# Fitting a minibinder to an HRDC domain protein

The target is an HRDC domain protein from Gammaproteobacteria. Its site is a β-sheet, where an 80-residue minibinder pairs its second strand with an exposed edge and lays its second helix across the face.

Target sequence: MTNMMRFQLFTLAFDPITERFNDEAVQDFLADKEVESISDHFFVRGAMPYLTLVVCYRPQGPTPSAPVPEPKGGRQRDESWRDALGKDDWPLFNTLRDWRGEKARAEGIPPYVICNNRQLTEVVSKRPKTLAELGHIDGFGDAKLKKYGPQILSIIARAGSAPPQESGHAAQ

Starting binder: SYDRDFERLDRRFEEQVETLAEAFKEIQGLEDVSLEEAKRIIREQWREEKRIIAKLFEKYPDADVDEISAEGVTVEFERD

Computed backbone of the complex, before any changes:
Amino acid sequence: MTNMMRFQLFTLAFDPITERFNDEAVQDFLADKEVESISDHFFVRGAMPYLTLVVCYRPQGPTPSAPVPEPKGGRQRDESWRDALGKDDWPLFNTLRDWRGEKARAEGIPPYVICNNRQLTEVVSKRPKTLAELGHIDGFGDAKLKKYGPQILSIIARAGSAPPQESGHAAQ
Amino acid sequence: SYDRDFERLDRRFEEQVETLAEAFKEIQGLEDVSLEEAKRIIREQWREEKRIIAKLFEKYPDADVDEISAEGVTVEFERD
């Protein structure tokens, strides 16, 4: 008989691509737990919605210690989106990335709330000329299109009026 | 009960804030977010988590914060 109970707090950021709070890690955590209750707390900071789940559960008996983890050779981030960019795409990608950073700073929100690097890569690959075309890219819903679409399209149009070049160093 | 002092909890959080921010970036797939921006984000999350923890402390007088990690905050208590 154990008297110990736990609350686990999970704070989930809203994913603007799926328009959901991604709870996959919460589901994985709860799969082997005796859950007593779940409550939620919604809040907004810097125009970003958050959901904190408070899960009350009874911990199971002691789990055997895992073996010492083997060293991971890696680090890190999935950068596969870089492979989709050709040499002529990098000037536009860098311009859009810089615009995203400036816009995020001006609005006091993280850059990924505007769009992530996978979405930027799709914009650069497809080079949409209209809001309708931009809206076919995953993660550009009506609100994002109204707010950011005209500026994105303007940047794309200016890039199309000059020949691509300037390899070898980052745009400004 | 271990530690219900929010000054100590803030110190525990801040002592590991860079590790938490690096883990946050990895979990969220945020390769282009600076460490400083990641730290700002998780400090905002921690501020709100503390409001929730304060309510738990009022309801469960023997509760303690067990772990602060990038996956979440664990609070332990004994039920009679």
């Amino acid at each position: 008989m154990t008297n110990m109970m736990r609350f686990q707090l999970f704070t989930l950021a809203f994913d603007p691509i799926t328009e959901r709070f991604n709870d996959e890690a919460v589901q994985d955590f709860l799969a082997d737990k005796e859950v007593e209750s779940i409550s939620d707390h919604f809040f907004v900071r810097g125009a970003m919605p958050y959901l904190t789940l408070v899960v009350c559960y009874r911990p199971q008996g002691p789990t055997p210690s895992a073996p010492v983890p083997e060293p991971k050779g890696g680090r890190q981030r999935d950068e596969s989106w870089r492979d989709a960019l050709g040499k002529d795409d990098w000037p536009l990608f860098n311009t859009l990335r810089d615009w995203r950073g400036e816009k995020a700073r001006a609005e006091g929100i993280p850059p990924y709330v505007i769009c992530n690097n996978r979405q930027l890569t799709e914009v650069v690959s497809k080079r949409p000329k209209t809001l309708a075309e931009l809206g076919h890219i995953d993660g550009f819903g009506d609100a994002k299109l109204k707010k950011y679409g005209p500026q994105i399209l303007s940047i794309i149009a200016r890039a199309g009026s000059a020949p691509p070049q300037e390899s070898g160093h980052a745009a400004q | 009960s271990y530690d219900r002092d929010f000054e100590r909890l803030d110190r525990r959080f801040e002592e590991q804030v860079e590790t938490l921010a690096e883990a946050f970036k990895e979990i969220q797939g945020l390769e282009d977010v600076s460490l400083e921006e990641a730290k700002r984000i998780i400090r905002e999350q921690w501020r709100e988590e503390k409001r929730i923890i304060a309510k738990l402390f009022e309801k469960y007088p023997d509760a303690d914060v067990d772990e602060i990690s990038a996956e979440g905050v664990t609070v332990e208590f004994e039920r009679d």

All structures here are modeled, and the effects on binding are estimates that no experiment has tested. Each step edits the template, meaning the best design so far, and is compared with it. Edits always name binder residues.

## The loops

Step 1. What happens with Q28P and E71L? Both sit in binder loops: Gln28 has no lasting contact with the target, and Glu71 only grazes target Gln8, Leu9 and Phe10.

Prediction: The pair is strongly disfavored by the calculation and is discarded. The binder cannot be placed reliably, so contacts offer no explanation. Proline may distort its loop, or leucine may suit the position poorly.

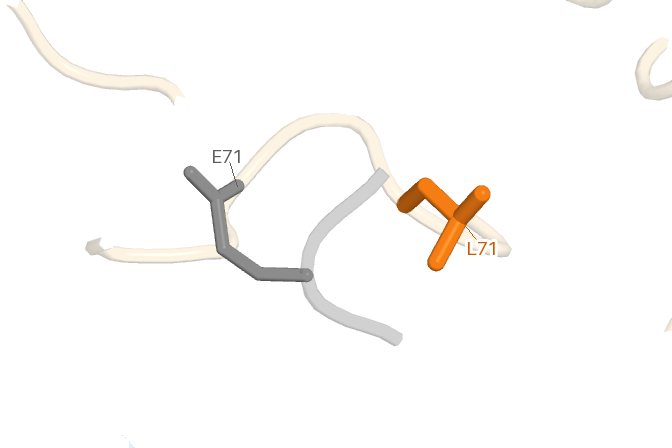
E71L is overlaid on the earlier pose, with the old side chain gray and the new one orange; target residues, otherwise blue, are too distant to appear. Throughout, dashed lines are the polar contacts of just the one model drawn; the text counts only contacts that most of the models share.

Step 2. How do D62S and A70P fare? Neither Asp62 nor Ala70, both in binder loops, touches the target consistently.

Prediction: Predicted affinity increases, and both edits enter the template. The new residues make no stable contact either, although binder Phe77 now rests against target Arg6. Proline might stiffen the approach to the pairing strand, but neither edit can be credited alone.

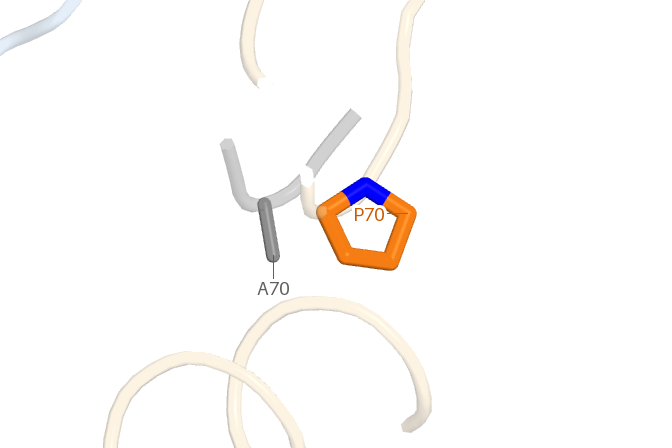
A70P is shown with no target residue near enough to draw.

## The helix beside target Arg45

Step 3. Binder Glu48 lies against target Phe43 and Arg45, forming a salt bridge with the latter. What does E48H do?

Prediction: The edit is predicted to be harmless but brings no gain, so the template stands. His48 keeps the contact with target Phe43 and loses Arg45. Binder Arg51 also ceases to lie near that arginine, and reduced repulsion may offset the missing bridge.

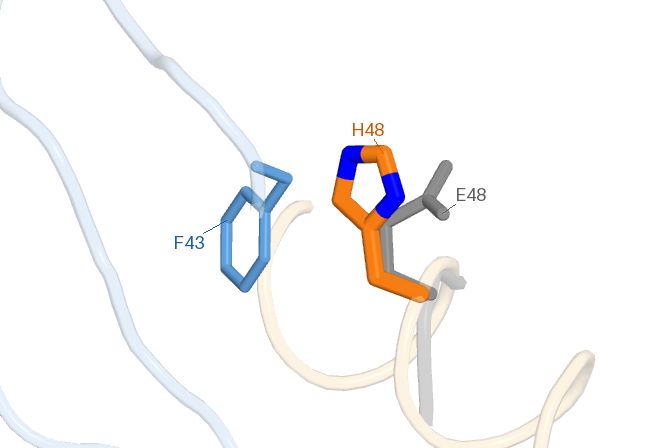
E48H appears beside target Phe43, with the old binder overlaid on the new pose.

Step 4. What if E48D instead shortens the acid that meets target Phe43 and Arg45?

Prediction: Predicted affinity is about the same, and Glu48 stays. Asp48 retains both the Phe43 contact and the salt bridge, while binder Ile52 also reaches target Phe43. The target's flexible arginine can apparently accommodate either acid.

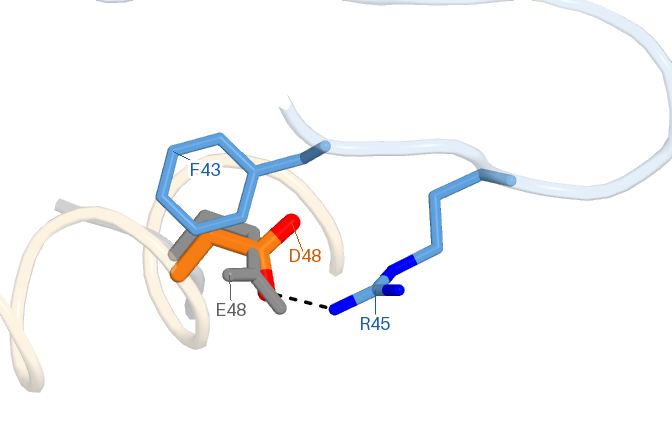
E48D is shown with target Phe43 and Arg45.

## The sheet's face and edge

Step 5. What follows from I53M and R79Y? Helix residue Ile53 touches target Leu9. On the binder strand, Arg79 pairs its backbone with target Asn3, leans on Met5 and forms a salt bridge with Glu36, close to the target's positive Arg58.

Prediction: Together they are predicted to impair binding, and neither is kept. Met53 only brushes target Leu9, while Tyr79 holds target Asn3 and Met5 but loses the bridge. Looser packing or the missing charge could be responsible.

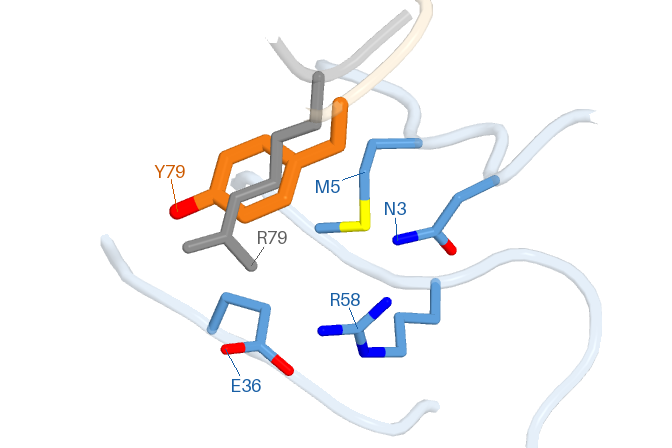
R79Y is shown among target Asn3, Met5, Glu36 and Arg58.

Step 6. Binder Ile53 meets target Leu9, and binder Val75 contacts target Phe7 through both packing and a backbone hydrogen bond. How do I53V and V75I compare?

Prediction: The calculation shows no clear preference, leaving the template unchanged. Val53 scarcely reaches target Leu9, and Ile75 preserves both interactions with target Phe7. Close contact at position 53 thus seems dispensable, which casts suspicion on R79Y in step 5, although Ile75 might be compensating here.

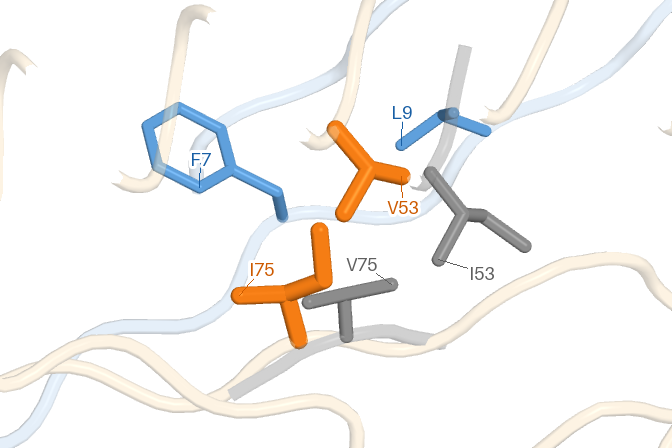
V75I and I53V appear with target Phe7 and Leu9.

Step 7. What about E49Q with R79F? Helix residue Glu49 hydrogen-bonds to target Thr11, while binder Arg79 engages target Asn3, Met5 and Glu36.

Prediction: Predicted affinity decreases sharply, so both are dropped. Gln49 keeps the hydrogen bond and touches target Leu9. Phe79 retains target Asn3 and Met5 but cannot pair with the charge of Glu36. That bridge is again a plausible cause, though position 49 loses a charge too.

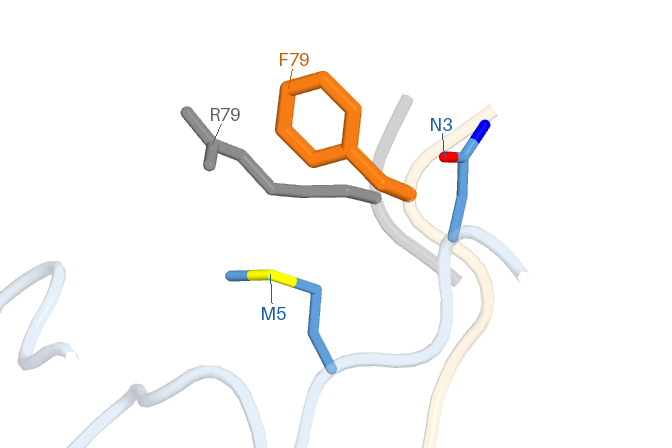
R79F appears with target Asn3 and Met5, the old binder overlaid on the new pose.

Step 8. How does the design respond to E48K and V73I? Binder Glu48 contacts target Phe43 and Arg45, and strand residue Val73 pairs its backbone with target Leu9.

Prediction: This combination is predicted to be harmful and is set aside. Ile73 maintains the pairing, Lys48 keeps only target Phe43, and binder Val75 loses its packing against target Phe7. Since histidine is tolerated at position 48 without a bridge, the cost more likely comes from positive charge near target Arg45 or extra bulk at position 73.

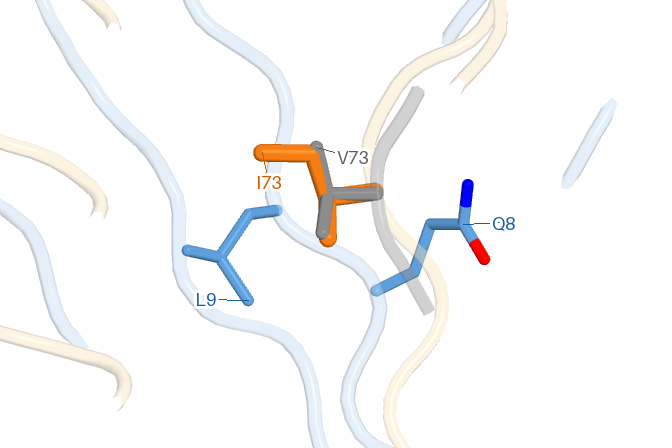
V73I is shown beside target Gln8 and Leu9.

Step 9. Helix residue Leu56 sits against target Phe7. What is the effect of L56G?

Prediction: This single edit is predicted to impair binding severely, and leucine stays. Gly56 hardly touches the target's ring. Removing the side chain probably uncovers a hydrophobic patch, and glycine's flexibility may also destabilize the helix.

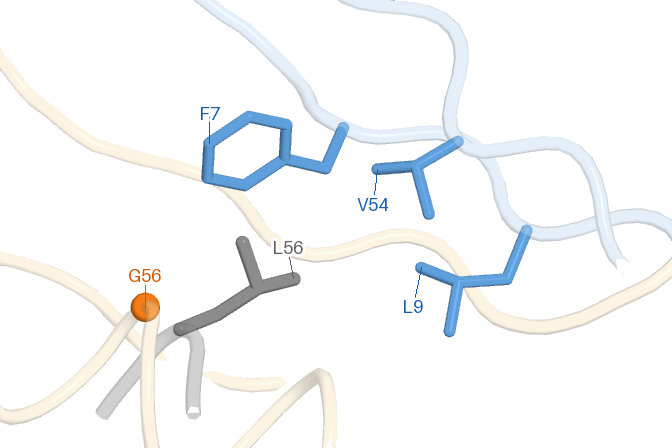
L56G is shown with target Phe7, Leu9 and Val54.

## The helix and a flanking loop

Step 10. What comes of L30F and I42V? In the template, neither loop residue Leu30 nor helix residue Ile42 has a persistent target contact.

Prediction: The pair is favored by the calculation and is carried forward. Phe30 reaches target Ala13 and Met48, while Val42 stays out of steady contact. Binder Ile41 gains target Tyr50 and binder Ile52 gains target Val54, though binder Asp66 loses a bridge to target Arg6 and Val75 its packing with target Phe7. The larger ring plausibly extends the hydrophobic interface, but I42V may contribute.

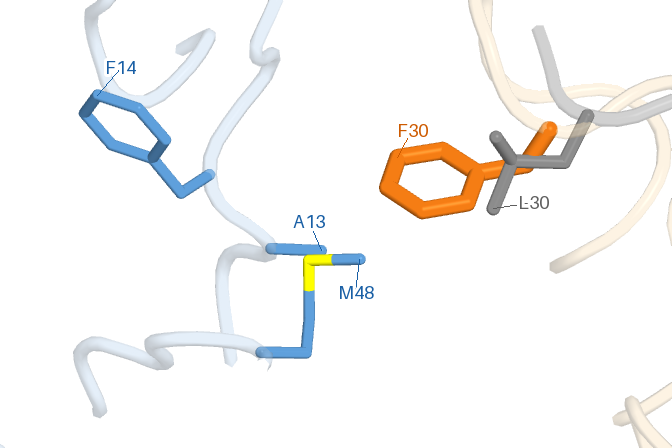
L30F appears with target Ala13, Phe14 and Met48, the old binder overlaid on the new pose.

Step 11. What if F30L is combined with I52L? Binder Phe30 touches target Ala13 and Met48, and helix residue Ile52 nestles among target Leu9, His41, Thr52 and Val54.

Prediction: There is a large decrease in predicted affinity, and the template is retained. Leu30 loses its hold on the target, Leu52 misses target Val54, and binder Gln45 and Ile53 lose target Tyr50 and Leu9, respectively. Both replacements are hydrophobic, suggesting that shape matters, although their effects cannot be separated.

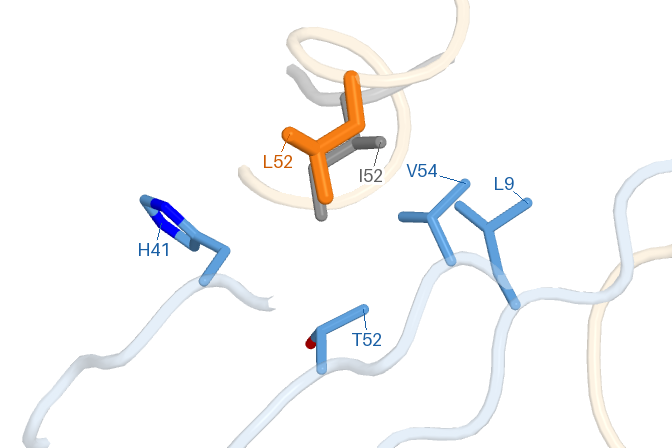
I52L is shown among target Leu9, His41, Thr52 and Val54.

## The pairing strand and the neighboring helix

Step 12. Binder Glu71 makes a backbone hydrogen bond to target Gln8, while Thr74 bonds to the same residue and lies against target Arg6. What do E71D and T74S change?

Prediction: Predicted binding is essentially level, and neither is adopted. Both bonds to target Gln8 survive. Ser74 trades packing for a hydrogen bond with target Arg6, which also regains its bridge to binder Asp66. Smaller polar residues seem to serve about equally well here.

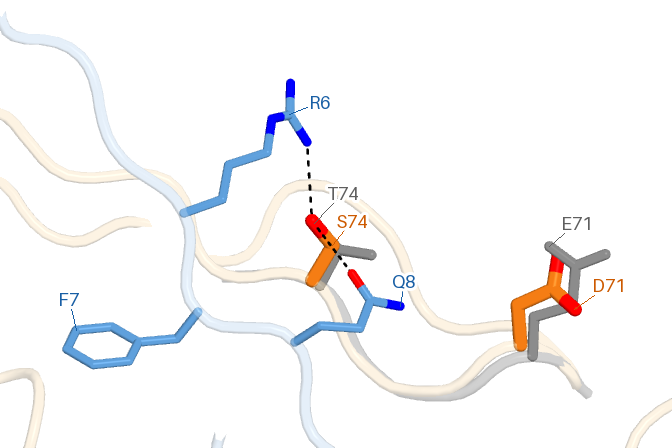
T74S and E71D appear with target Arg6, Phe7 and Gln8.

Step 13. How do E49Q and E71V fare together? Binder Glu49 touches target Leu9 and hydrogen-bonds to Thr11, and binder Glu71 has its backbone bond to target Gln8.

Prediction: The calculation disfavors them, so both glutamates remain. Gln49 preserves its contacts, whereas Val71 exchanges the Gln8 bond for contact with target Phe29. Binder Arg47 also comes near the like charge of target Arg45. The lost bond or the removal of negative charge could explain the decline.

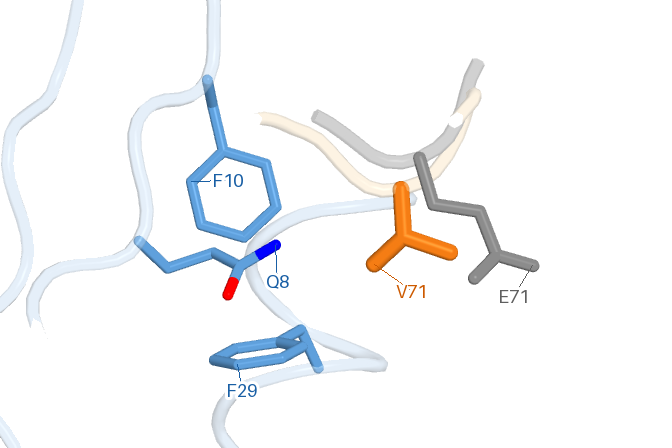
E71V is shown with target Gln8, Phe10 and Phe29.

Step 14. What results from E48L and R79A? Besides their packing contacts, binder Glu48 and Arg79 form salt bridges with target Arg45 and Glu36, respectively.

Prediction: The edits are predicted to be very harmful and are rejected. Leu48 touches target Phe43 and Tyr50, and Ala79 still pairs with target Asn3 but no longer covers Met5. Both bridges vanish, as do the contacts of binder Phe30. Losing Arg79 is a likely contributor, consistent with steps 5 and 7.

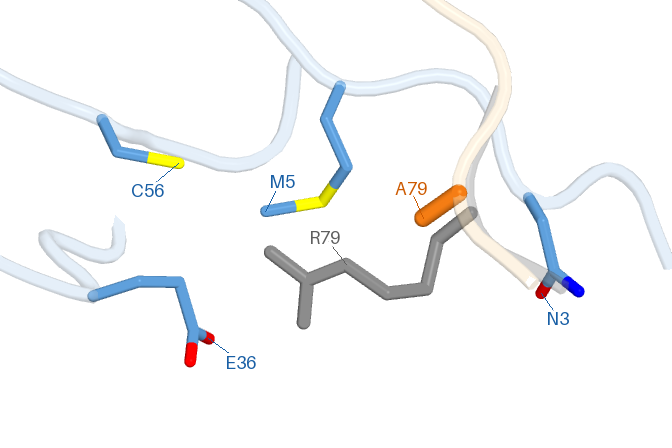
R79A appears with target Asn3, Met5, Glu36 and Cys56.

Step 15. Helix residue Gln45 rests against target Thr11 and Tyr50. What does Q45L do?

Prediction: It is predicted to improve binding and joins the template. Leu45 keeps both contacts and adds target Phe43, although binder Ile41 loses target Tyr50. A nonpolar side chain probably suits these aromatic neighbors better than an amide, which is costly to withdraw from water.

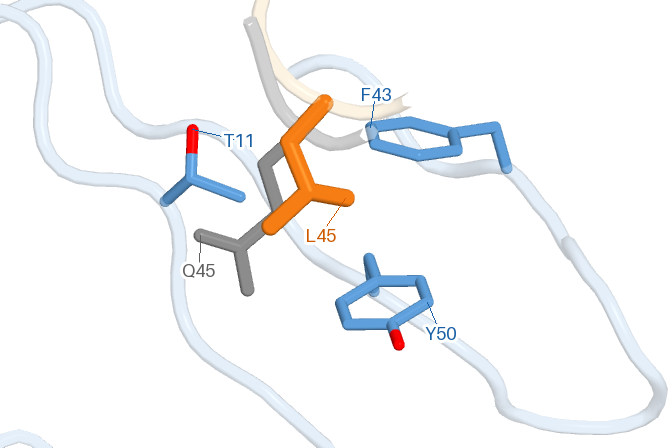
Q45L is shown with target Thr11, Phe43 and Tyr50.

## The whole interface

The best design carries L30F, I42V, Q45L, D62S and A70P. The calculation strongly favors it over the starting binder and models its interface with confidence.

Final binder: SYDRDFERLDRRFEEQVETLAEAFKEIQGFEDVSLEEAKRIVRELWREEKRIIAKLFEKYPSADVDEISPEGVTVEFERD

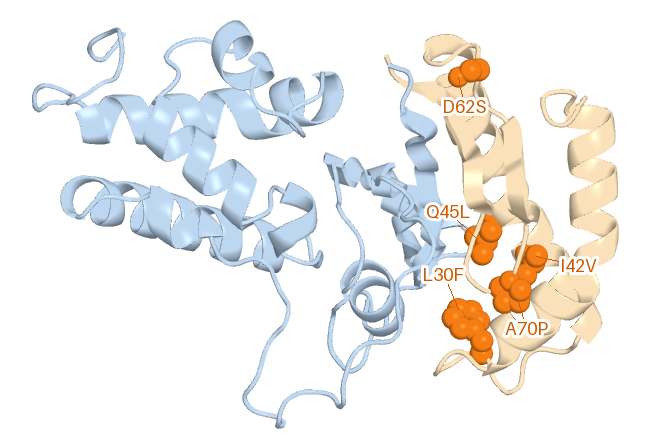
The final complex shows the target in pale blue and the binder in pale orange, with side chains that differ from the start as orange spheres.

The predictions favor a binder strand whose Val73, Val75, Phe77 and Arg79 pair with the backbone of target Leu9, Phe7, Met5 and Asn3. Across the sheet's face, they favor well-fitted hydrophobic side chains: Leu45 against target Phe43 and Tyr50, Ile52 against target Leu9 and Val54, Leu56 over target Phe7, and Phe30 beside target Ala13 and Met48. Of these, only Leu45 and Leu56 are supported by single edits.

Around that core, the calculation appears to prefer a positive residue at binder position 79, facing target Glu36, and acids at 49 and 71, though all this evidence comes from paired edits. Binder position 48 accepts glutamate, aspartate or histidine. The predictions argue most directly against glycine at 56, and more tentatively against lysine at 48, leucine at 52, hydrophobic residues at 71 and uncharged ones at 79.